# Side-chain swaps in a nanobody against YgiN

The site on quinol monooxygenase YgiN poses a mixed chemical problem. An exposed strand offers backbone hydrogen bonds, while the neighbouring helices interleave nonpolar and charged side chains, and a binder has to suit both surfaces at once. All structures here are computed, as is every verdict on whether a swap helps, harms or preserves binding; nothing is measured.

Target sequence: MTIPLVAIFVAKPGAEEKLETLFRGAIATTLKEEGCISYQLNRDLDQPRRFVWTEEWESRELLDKHIAAPHITALLTEIPDLVESAEVIPLGKIDGGAA

Starting nanobody (VHH): EVQLVESGGGVVQPGGSLRLSCAASGFTISHRILYWYRQAAGIERELIAAIATKKPIKYVDSVKGRFTISRDNSENTMYLQMNSLRAEDTGLYYCATLGPVRGRGGPRYWGQGTLVTVSS

The two are predicted to dock like this:
Amino acid sequence: MTIPLVAIFVAKPGAEEKLETLFRGAIATTLKEEGCISYQLNRDLDQPRRFVWTEEWESRELLDKHIAAPHITALLTEIPDLVESAEVIPLGKIDGGAA
Amino acid sequence: EVQLVESGGGVVQPGGSLRLSCAASGFTISHRILYWYRQAAGIERELIAAIATKKPIKYVDSVKGRFTISRDNSENTMYLQMNSLRAEDTGLYYCATLGPVRGRGGPRYWGQGTLVTVSS
Repeated sequence: MTIPLVAIFVAKPGAEEKLETLFRGAIATTLKEEGCISYQLNRDLDQPRRFVWTEEWESRELLDKHIAAPHITALLTEIPDLVESAEVIPLGKIDGGAA
Repeated sequence: EVQLVESGGGVVQPGGSLRLSCAASGFTISHRILYWYRQAAGIERELIAAIATKKPIKYVDSVKGRFTISRDNSENTMYLQMNSLRAEDTGLYYCATLGPVRGRGGPRYWGQGTLVTVSS
């Protein structure tokens, strides 16, 4: 069963562009990783400092490998200076979606 | 009230071990990225380890292989197992997370620190 993930980051005031630039830098490498089904960066339409990743991975093991990958660990150690909050939420599918 | 409380520091001889705890209250750690920092006298606070959902994501070279970061979401607590301690490990150890701060100030929650002294 594939693993959806939502990651939610709120940028510090004034850090929105810097944070977006940092996040964009992770996309190409991640899309090439084993197990990456989708990797989408989104901005909250009603909260301009809030960025939301919507992702899907083939397995929990491959998701965990991604989170520990060098380009992601570098990103995650830089964000404390740019974000005021962060949540990383791996999910289990219940129902819905296109079948 | 959001708090992080470090504990488990103390005086230990070189080669010894300590286990630090970081207990969270006022929020759950389940989906948070958690960090350990240390501060030696006269030096800026440095990141030493980080853990995302279930897995460690970073150890600095000076602690790699000796320290293990972990979390227990059911106890709302993060840990740092410190083995093979050296005099250079002496300092204040802080845990941190990035939390919701609207209306509360600061972009990061810190504990008060727990002192580790490695001396013979």

Residues are numbered sequentially along each chain, not by an antibody scheme. In the starting model, the binder's CDR1 and CDR3 loops meet the target strand running from Glu84 to Pro90. CDR2 lies mainly against the target's helical surface between Arg60 and Thr77.

## The strand and the adjoining helix

When Pro107Gly is applied to the starting binder, its hold on the target is predicted to strengthen. The CDR3 proline only grazes target Glu84, and glycine lies lightly against Lys12, Val83 and Glu84. Elsewhere, binder His31 gains packing on target Val88, and binder Pro100 on target Glu87. Removing the rigid ring may let the loop settle along the strand. The swap is carried forward.

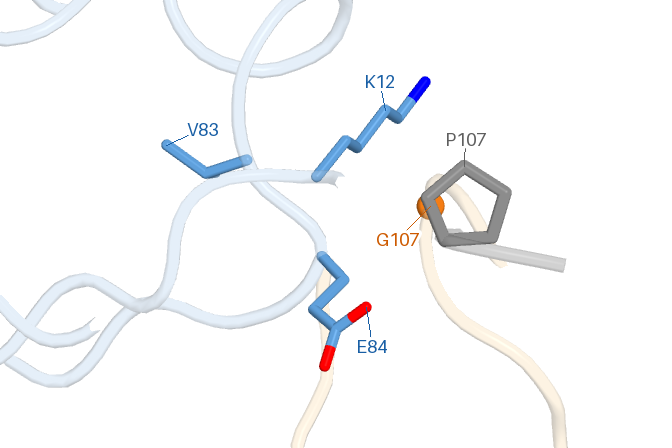
Pro107Gly beside target Lys12, Val83 and Glu84, with the old side chain in gray, the new one in orange and target residues in blue. These views use one predicted model apiece and draw its polar contacts as dashes; the text follows the consensus of the predictions, so the two can differ.

The Tyr35His form of the binder is expected to grip the target less tightly than the best design so far. Tyr35 hydrogen-bonds to the backbone of target Leu76 and rests against Pro80. Histidine keeps only a faint contact with Pro80, presumably because it is too short to reach the same backbone group.

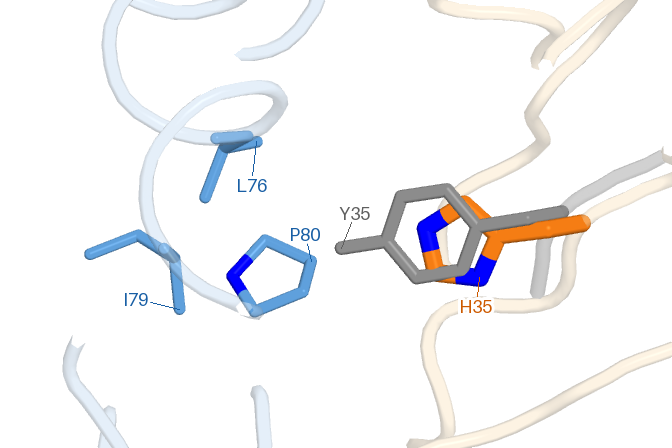
Tyr35His with target Leu76, Ile79 and Pro80.

Carrying Pro100Arg, the binder forms a weaker predicted interaction than the best design so far. The CDR3 proline sits against target Ser85 and Glu87, whereas arginine merely brushes Glu84. Neighbouring binder Gly99 also loses its backbone hydrogen bond to target Ala86, suggesting that the ring helps align the loop in this design.

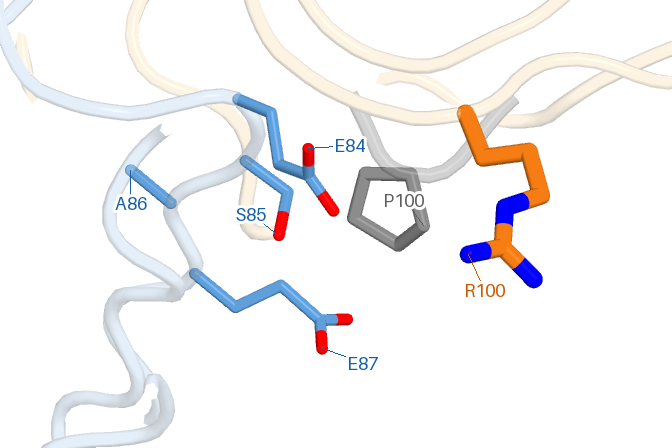
Pro100Arg along target Glu84, Ser85, Ala86 and Glu87.

The Pro100Ala mutant is computed to be a weaker binder than the best design so far. Alanine has only glancing contact with target Glu84 and Ser85, and the bond from binder Gly99 to target Ala86 again disappears. Since a small side chain shares this loss, arginine's bulk is unlikely to be the whole explanation.

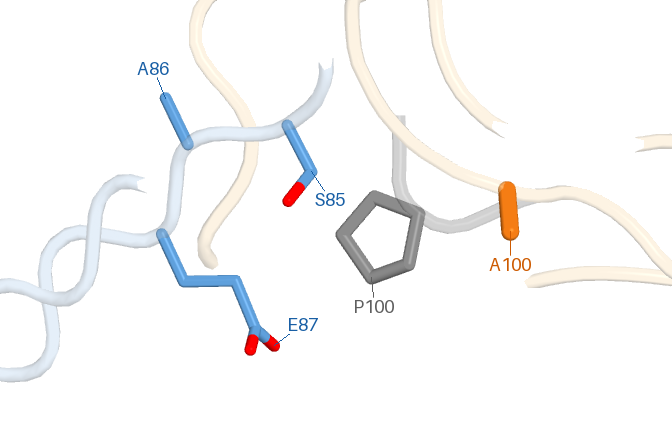
Pro100Ala beside target Ser85, Ala86 and Glu87.

The His31Lys mutant binds the target worse, according to the prediction. In CDR1, His31 pairs backbone to backbone with target Val88, adds a side-chain hydrogen bond to that residue's backbone, and lies against Val88 and Ile89. Lysine keeps the pairing and the Ile89 contact and forms a salt bridge with target Glu87. That bridge apparently does not make up for the lost side-chain bond and Val88 packing.

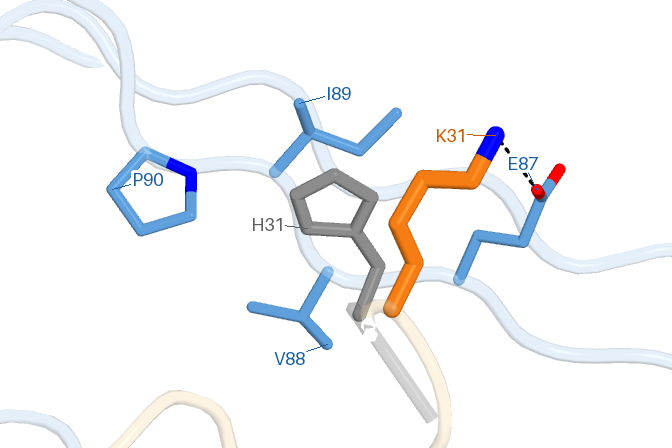
His31Lys with target Glu87, Val88, Ile89 and Pro90.

With Gly106Pro in CDR3, binding is expected to weaken. Proline presses against target Glu84, which glycine hardly reaches, but binder Gly99 loses its backbone hydrogen bond to the same residue. Binder His31 also stops packing against target Val88. A stiffer loop may gain local contact at the expense of its alignment with the strand.

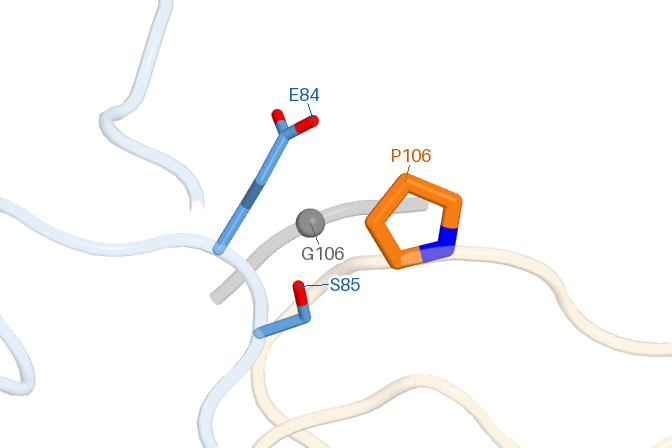
Gly106Pro near target Glu84 and Ser85.

The Pro100Thr form holds the target less tightly in the model. Threonine finds no lasting contact to replace proline's packing against target Ser85 and Glu87, although binder Leu98 gains contact with target Val83. As with arginine and alanine, the bond from binder Gly99 to target Ala86 is lost, supporting a shaping role for proline in this arrangement of the loop.

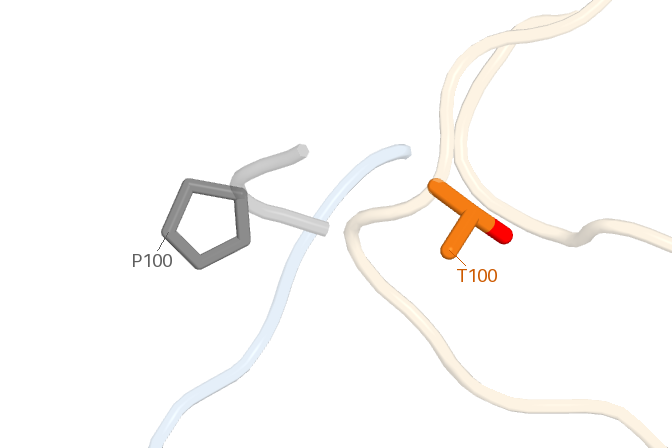
Pro100Thr, with the previous binder superimposed on the new pose and no target residue near enough to draw.

With Tyr35Glu, the predicted interaction is far weaker than that of the best design so far. The mutant yields no reliable bound arrangement, so its contacts cannot be described. A likely cause is that a short, charged side chain replaces neither the ring's packing against target Pro80 nor the hydroxyl's bond to the Leu76 backbone.

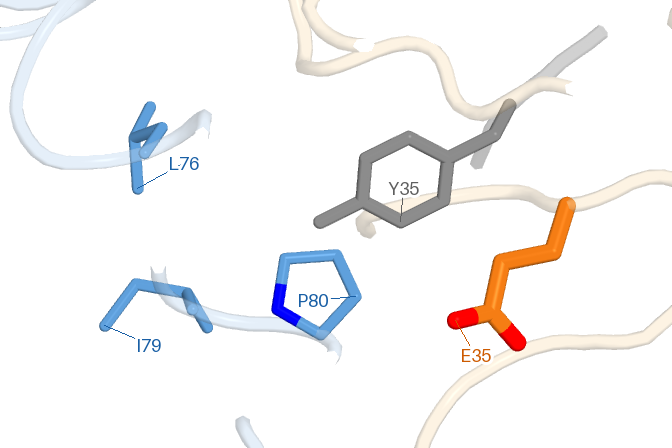
Tyr35Glu with target Leu76, Ile79 and Pro80.

The His31Val mutant is modelled as a much weaker binder than the best design so far. Valine retains backbone pairing with target Val88 and touches Glu87 and Ile89, but its side chain cannot form a hydrogen bond. Both valine and lysine give up histidine's extra bond and its packing at Val88, and both cost binder Pro100 its contact with target Glu87. These shared losses may explain the direction of the change, though not why valine fares so poorly.

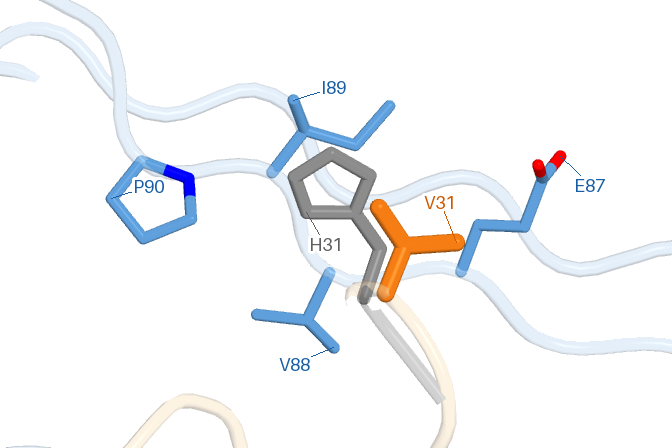
His31Val beside target Glu87, Val88, Ile89 and Pro90.

The Gly99Gln mutant is predicted to bind the target worse. Glycine makes backbone hydrogen bonds with target Glu84 and Ala86, while glutamine makes neither and only skims Glu84. Binder Arg32 gains contact with target Glu87 as binder Pro100 loses it. Glutamine appears to disturb the pairing between CDR3 and the strand, and the best design so far still carries Pro107Gly alone.

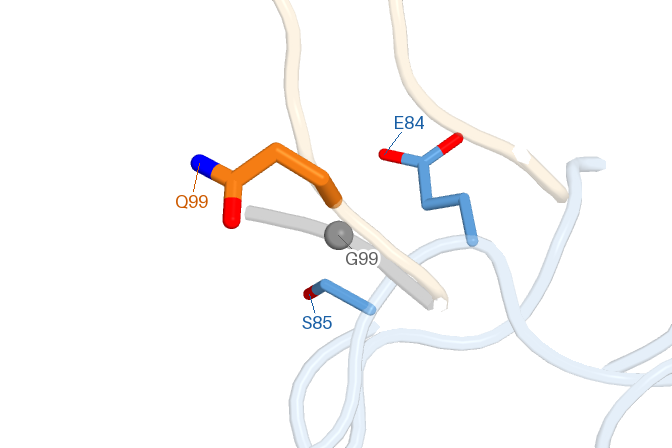
Gly99Gln near target Glu84 and Ser85.

## CDR2 at the helical face

When Lys54Thr is applied, binding is predicted to strengthen. The binder's lysine lies against target Arg60, placing positive charges close together. Threonine is short and neutral and only grazes target Arg60 and Asp64. Relief of repulsion is the likely benefit, even though binder His31 and Pro100 lose their packing on target Val88 and Glu87, respectively. The swap is kept.

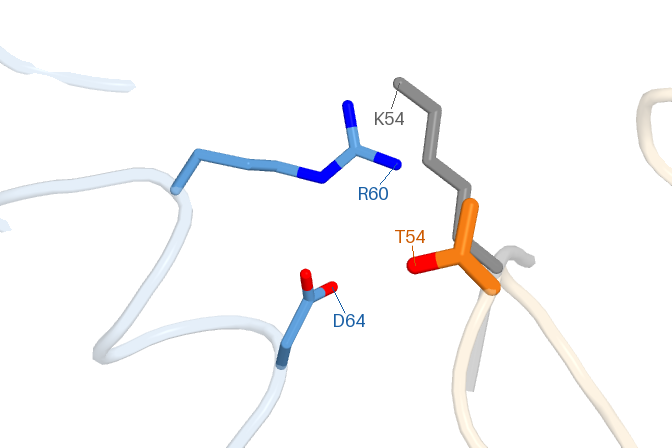
Lys54Thr with target Arg60 and Asp64.

The Lys55Val form is computed to grip the target more tightly than the best design so far. Lysine contacts only target Asp64, whereas valine nestles against Asp64, Ile67 and Ala68. Its compact, branched side chain seems to suit the nonpolar part of this helix. Binder Thr53 also gains contact with target Pro90, while binder Ile57 loses contact with target Ile67. This swap is also carried forward.

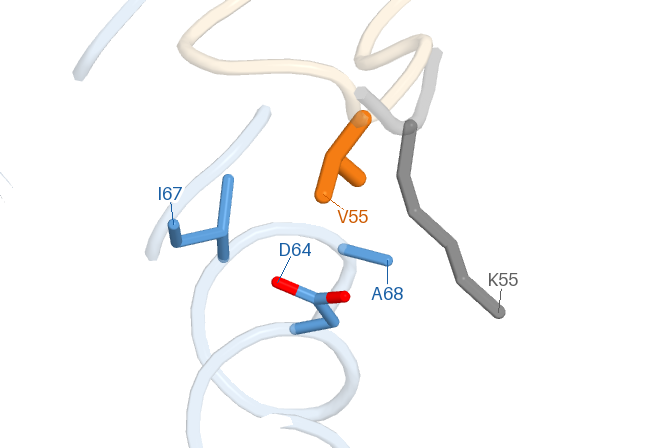
Lys55Val beside target Asp64, Ile67 and Ala68.

## CDR3 and CDR2 across the site

Carrying Gly99Thr, the binder forms a predicted interaction that roughly matches that of the best design so far. By this stage glycine has a backbone hydrogen bond only to target Glu84, and threonine trades it for light contact with Glu84 and Ser85. New packing by binder Arg32, Ile57 and Leu98, on target Glu87, Ile67 and Ile79 respectively, may offset the loss. Glycine is retained.

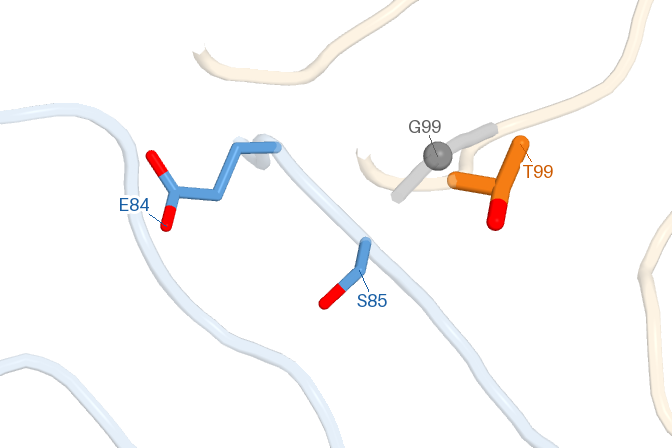
Gly99Thr near target Glu84 and Ser85.

The Val55Gly mutant is expected to be a far weaker binder than the best design so far. Without a side chain, this position loses its hold on target Asp64, Ile67 and Ala68, and binder Ile57 leaves target Thr73. New contacts along the strand, including a salt bridge from binder Arg32 to target Glu87, do not compensate. Together with the lysine comparison, this suggests that covering the helical patch matters.

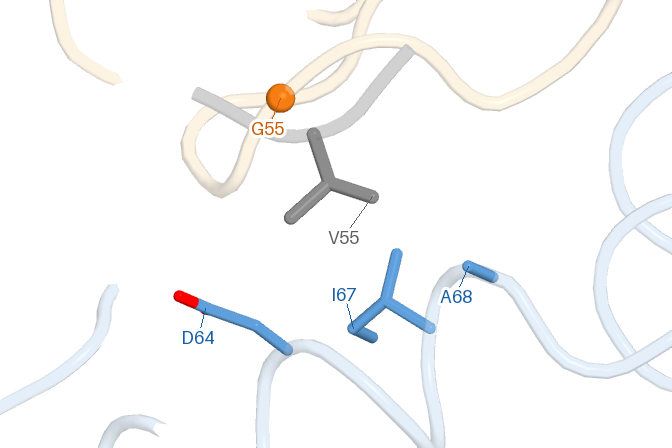
Val55Gly with target Asp64, Ile67 and Ala68.

The Lys58Ser mutant binds about equally well in the prediction. Lysine rests on target Thr77, which serine scarcely reaches, so this CDR2 contact seems to contribute little. The swap is not adopted.

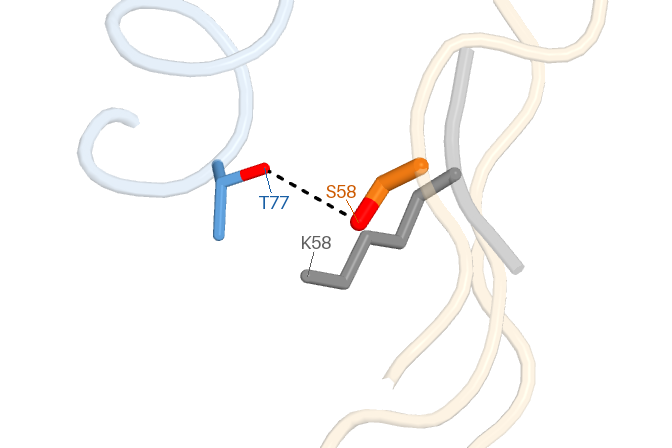
Lys58Ser beside target Thr77.

When Pro100Arg is applied to the design that now includes Thr54 and Val55, predicted binding stays about the same. Here proline only brushes target Glu84 and Ser85, and arginine forms a salt bridge with Glu84. The contrast with the earlier result may arise because proline now has less packing to lose and arginine finds a partner. Proline stays.

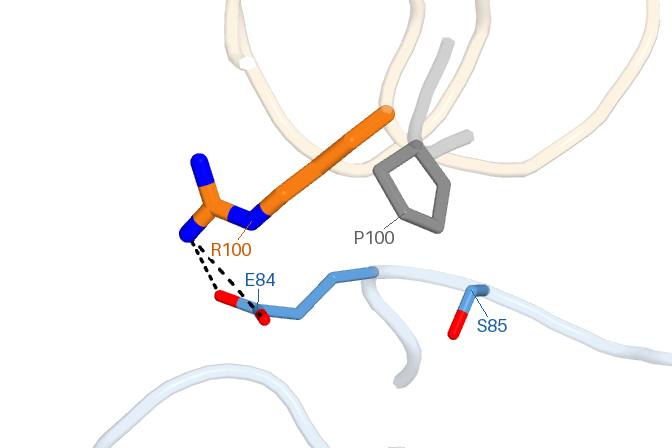
Pro100Arg with target Glu84 and Ser85.

The Gly99Leu form is predicted to grip the target more tightly than the best design so far, and the swap is kept. Unlike glutamine and threonine, leucine preserves the backbone hydrogen bond to target Glu84. Its side chain adds no packing of its own, but binder Leu98 gains contact with target Ile79 and Val83, and binder Arg32 with target Glu87. The benefit therefore seems indirect, with neighbours better seated and the backbone bond intact.

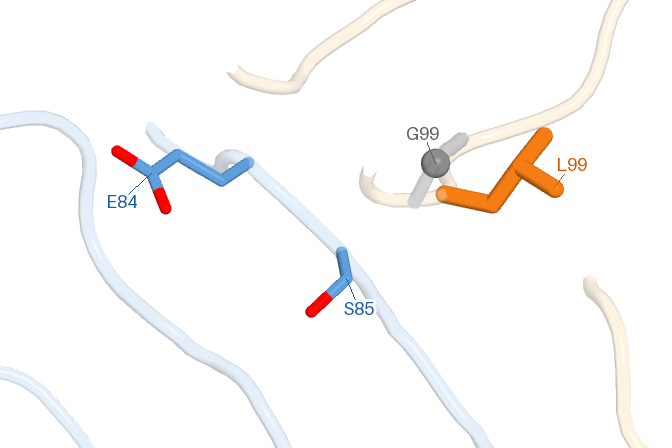
Gly99Leu near target Glu84 and Ser85.

## The whole interface

The best design overall combines Lys54Thr, Lys55Val, Gly99Leu and Pro107Gly. It is predicted to bind far better than the starting nanobody, and its interface is modelled with confidence.

Final sequence: EVQLVESGGGVVQPGGSLRLSCAASGFTISHRILYWYRQAAGIERELIAAIATTVPIKYVDSVKGRFTISRDNSENTMYLQMNSLRAEDTGLYYCATLLPVRGRGGGRYWGQGTLVTVSS

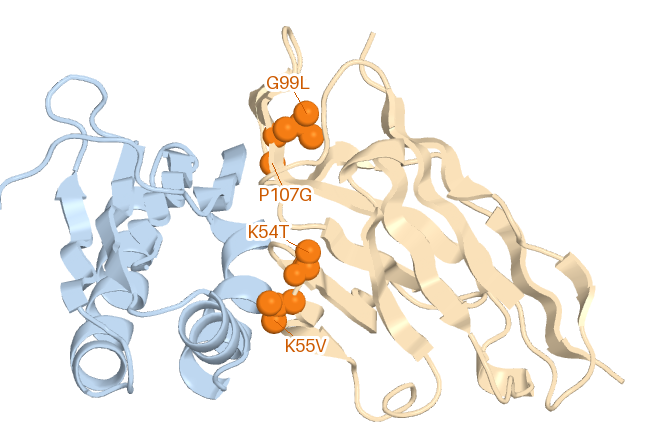
The final complex, with the target in pale blue, the binder in pale orange and side chains that differ from the start as orange spheres.

The predictions favor a binder that pairs its backbone with the target strand and packs nonpolar side chains against the helices. In the final model, binder His31 pairs with target Val88, Leu98 with Ala86, and both Leu99 and Gly107 with Glu84. Binder Ile57 and Leu98 supply broad packing, and binder Arg108 forms a salt bridge with target Asp81, although no swap tests these residues.

On the binder, position 35 favors tyrosine, whose ring and hydroxyl reach target Pro80 and Leu76. Position 31 favors histidine over lysine or valine, though its side-chain hydrogen bond is not evident in the final model. CDR2 does best with a small neutral residue at 54 and a branched nonpolar one at 55, while 58 tolerates serine. CDR3 favors leucine at 99 and glycine at 106 and 107, and nothing tried improves on proline at 100.

The predictions argue against a positive charge beside target Arg60, an acidic side chain at binder position 35 and a missing side chain at 55. They also warn that a new salt bridge or local contact may not repay the loss of hydrogen bonds to the strand.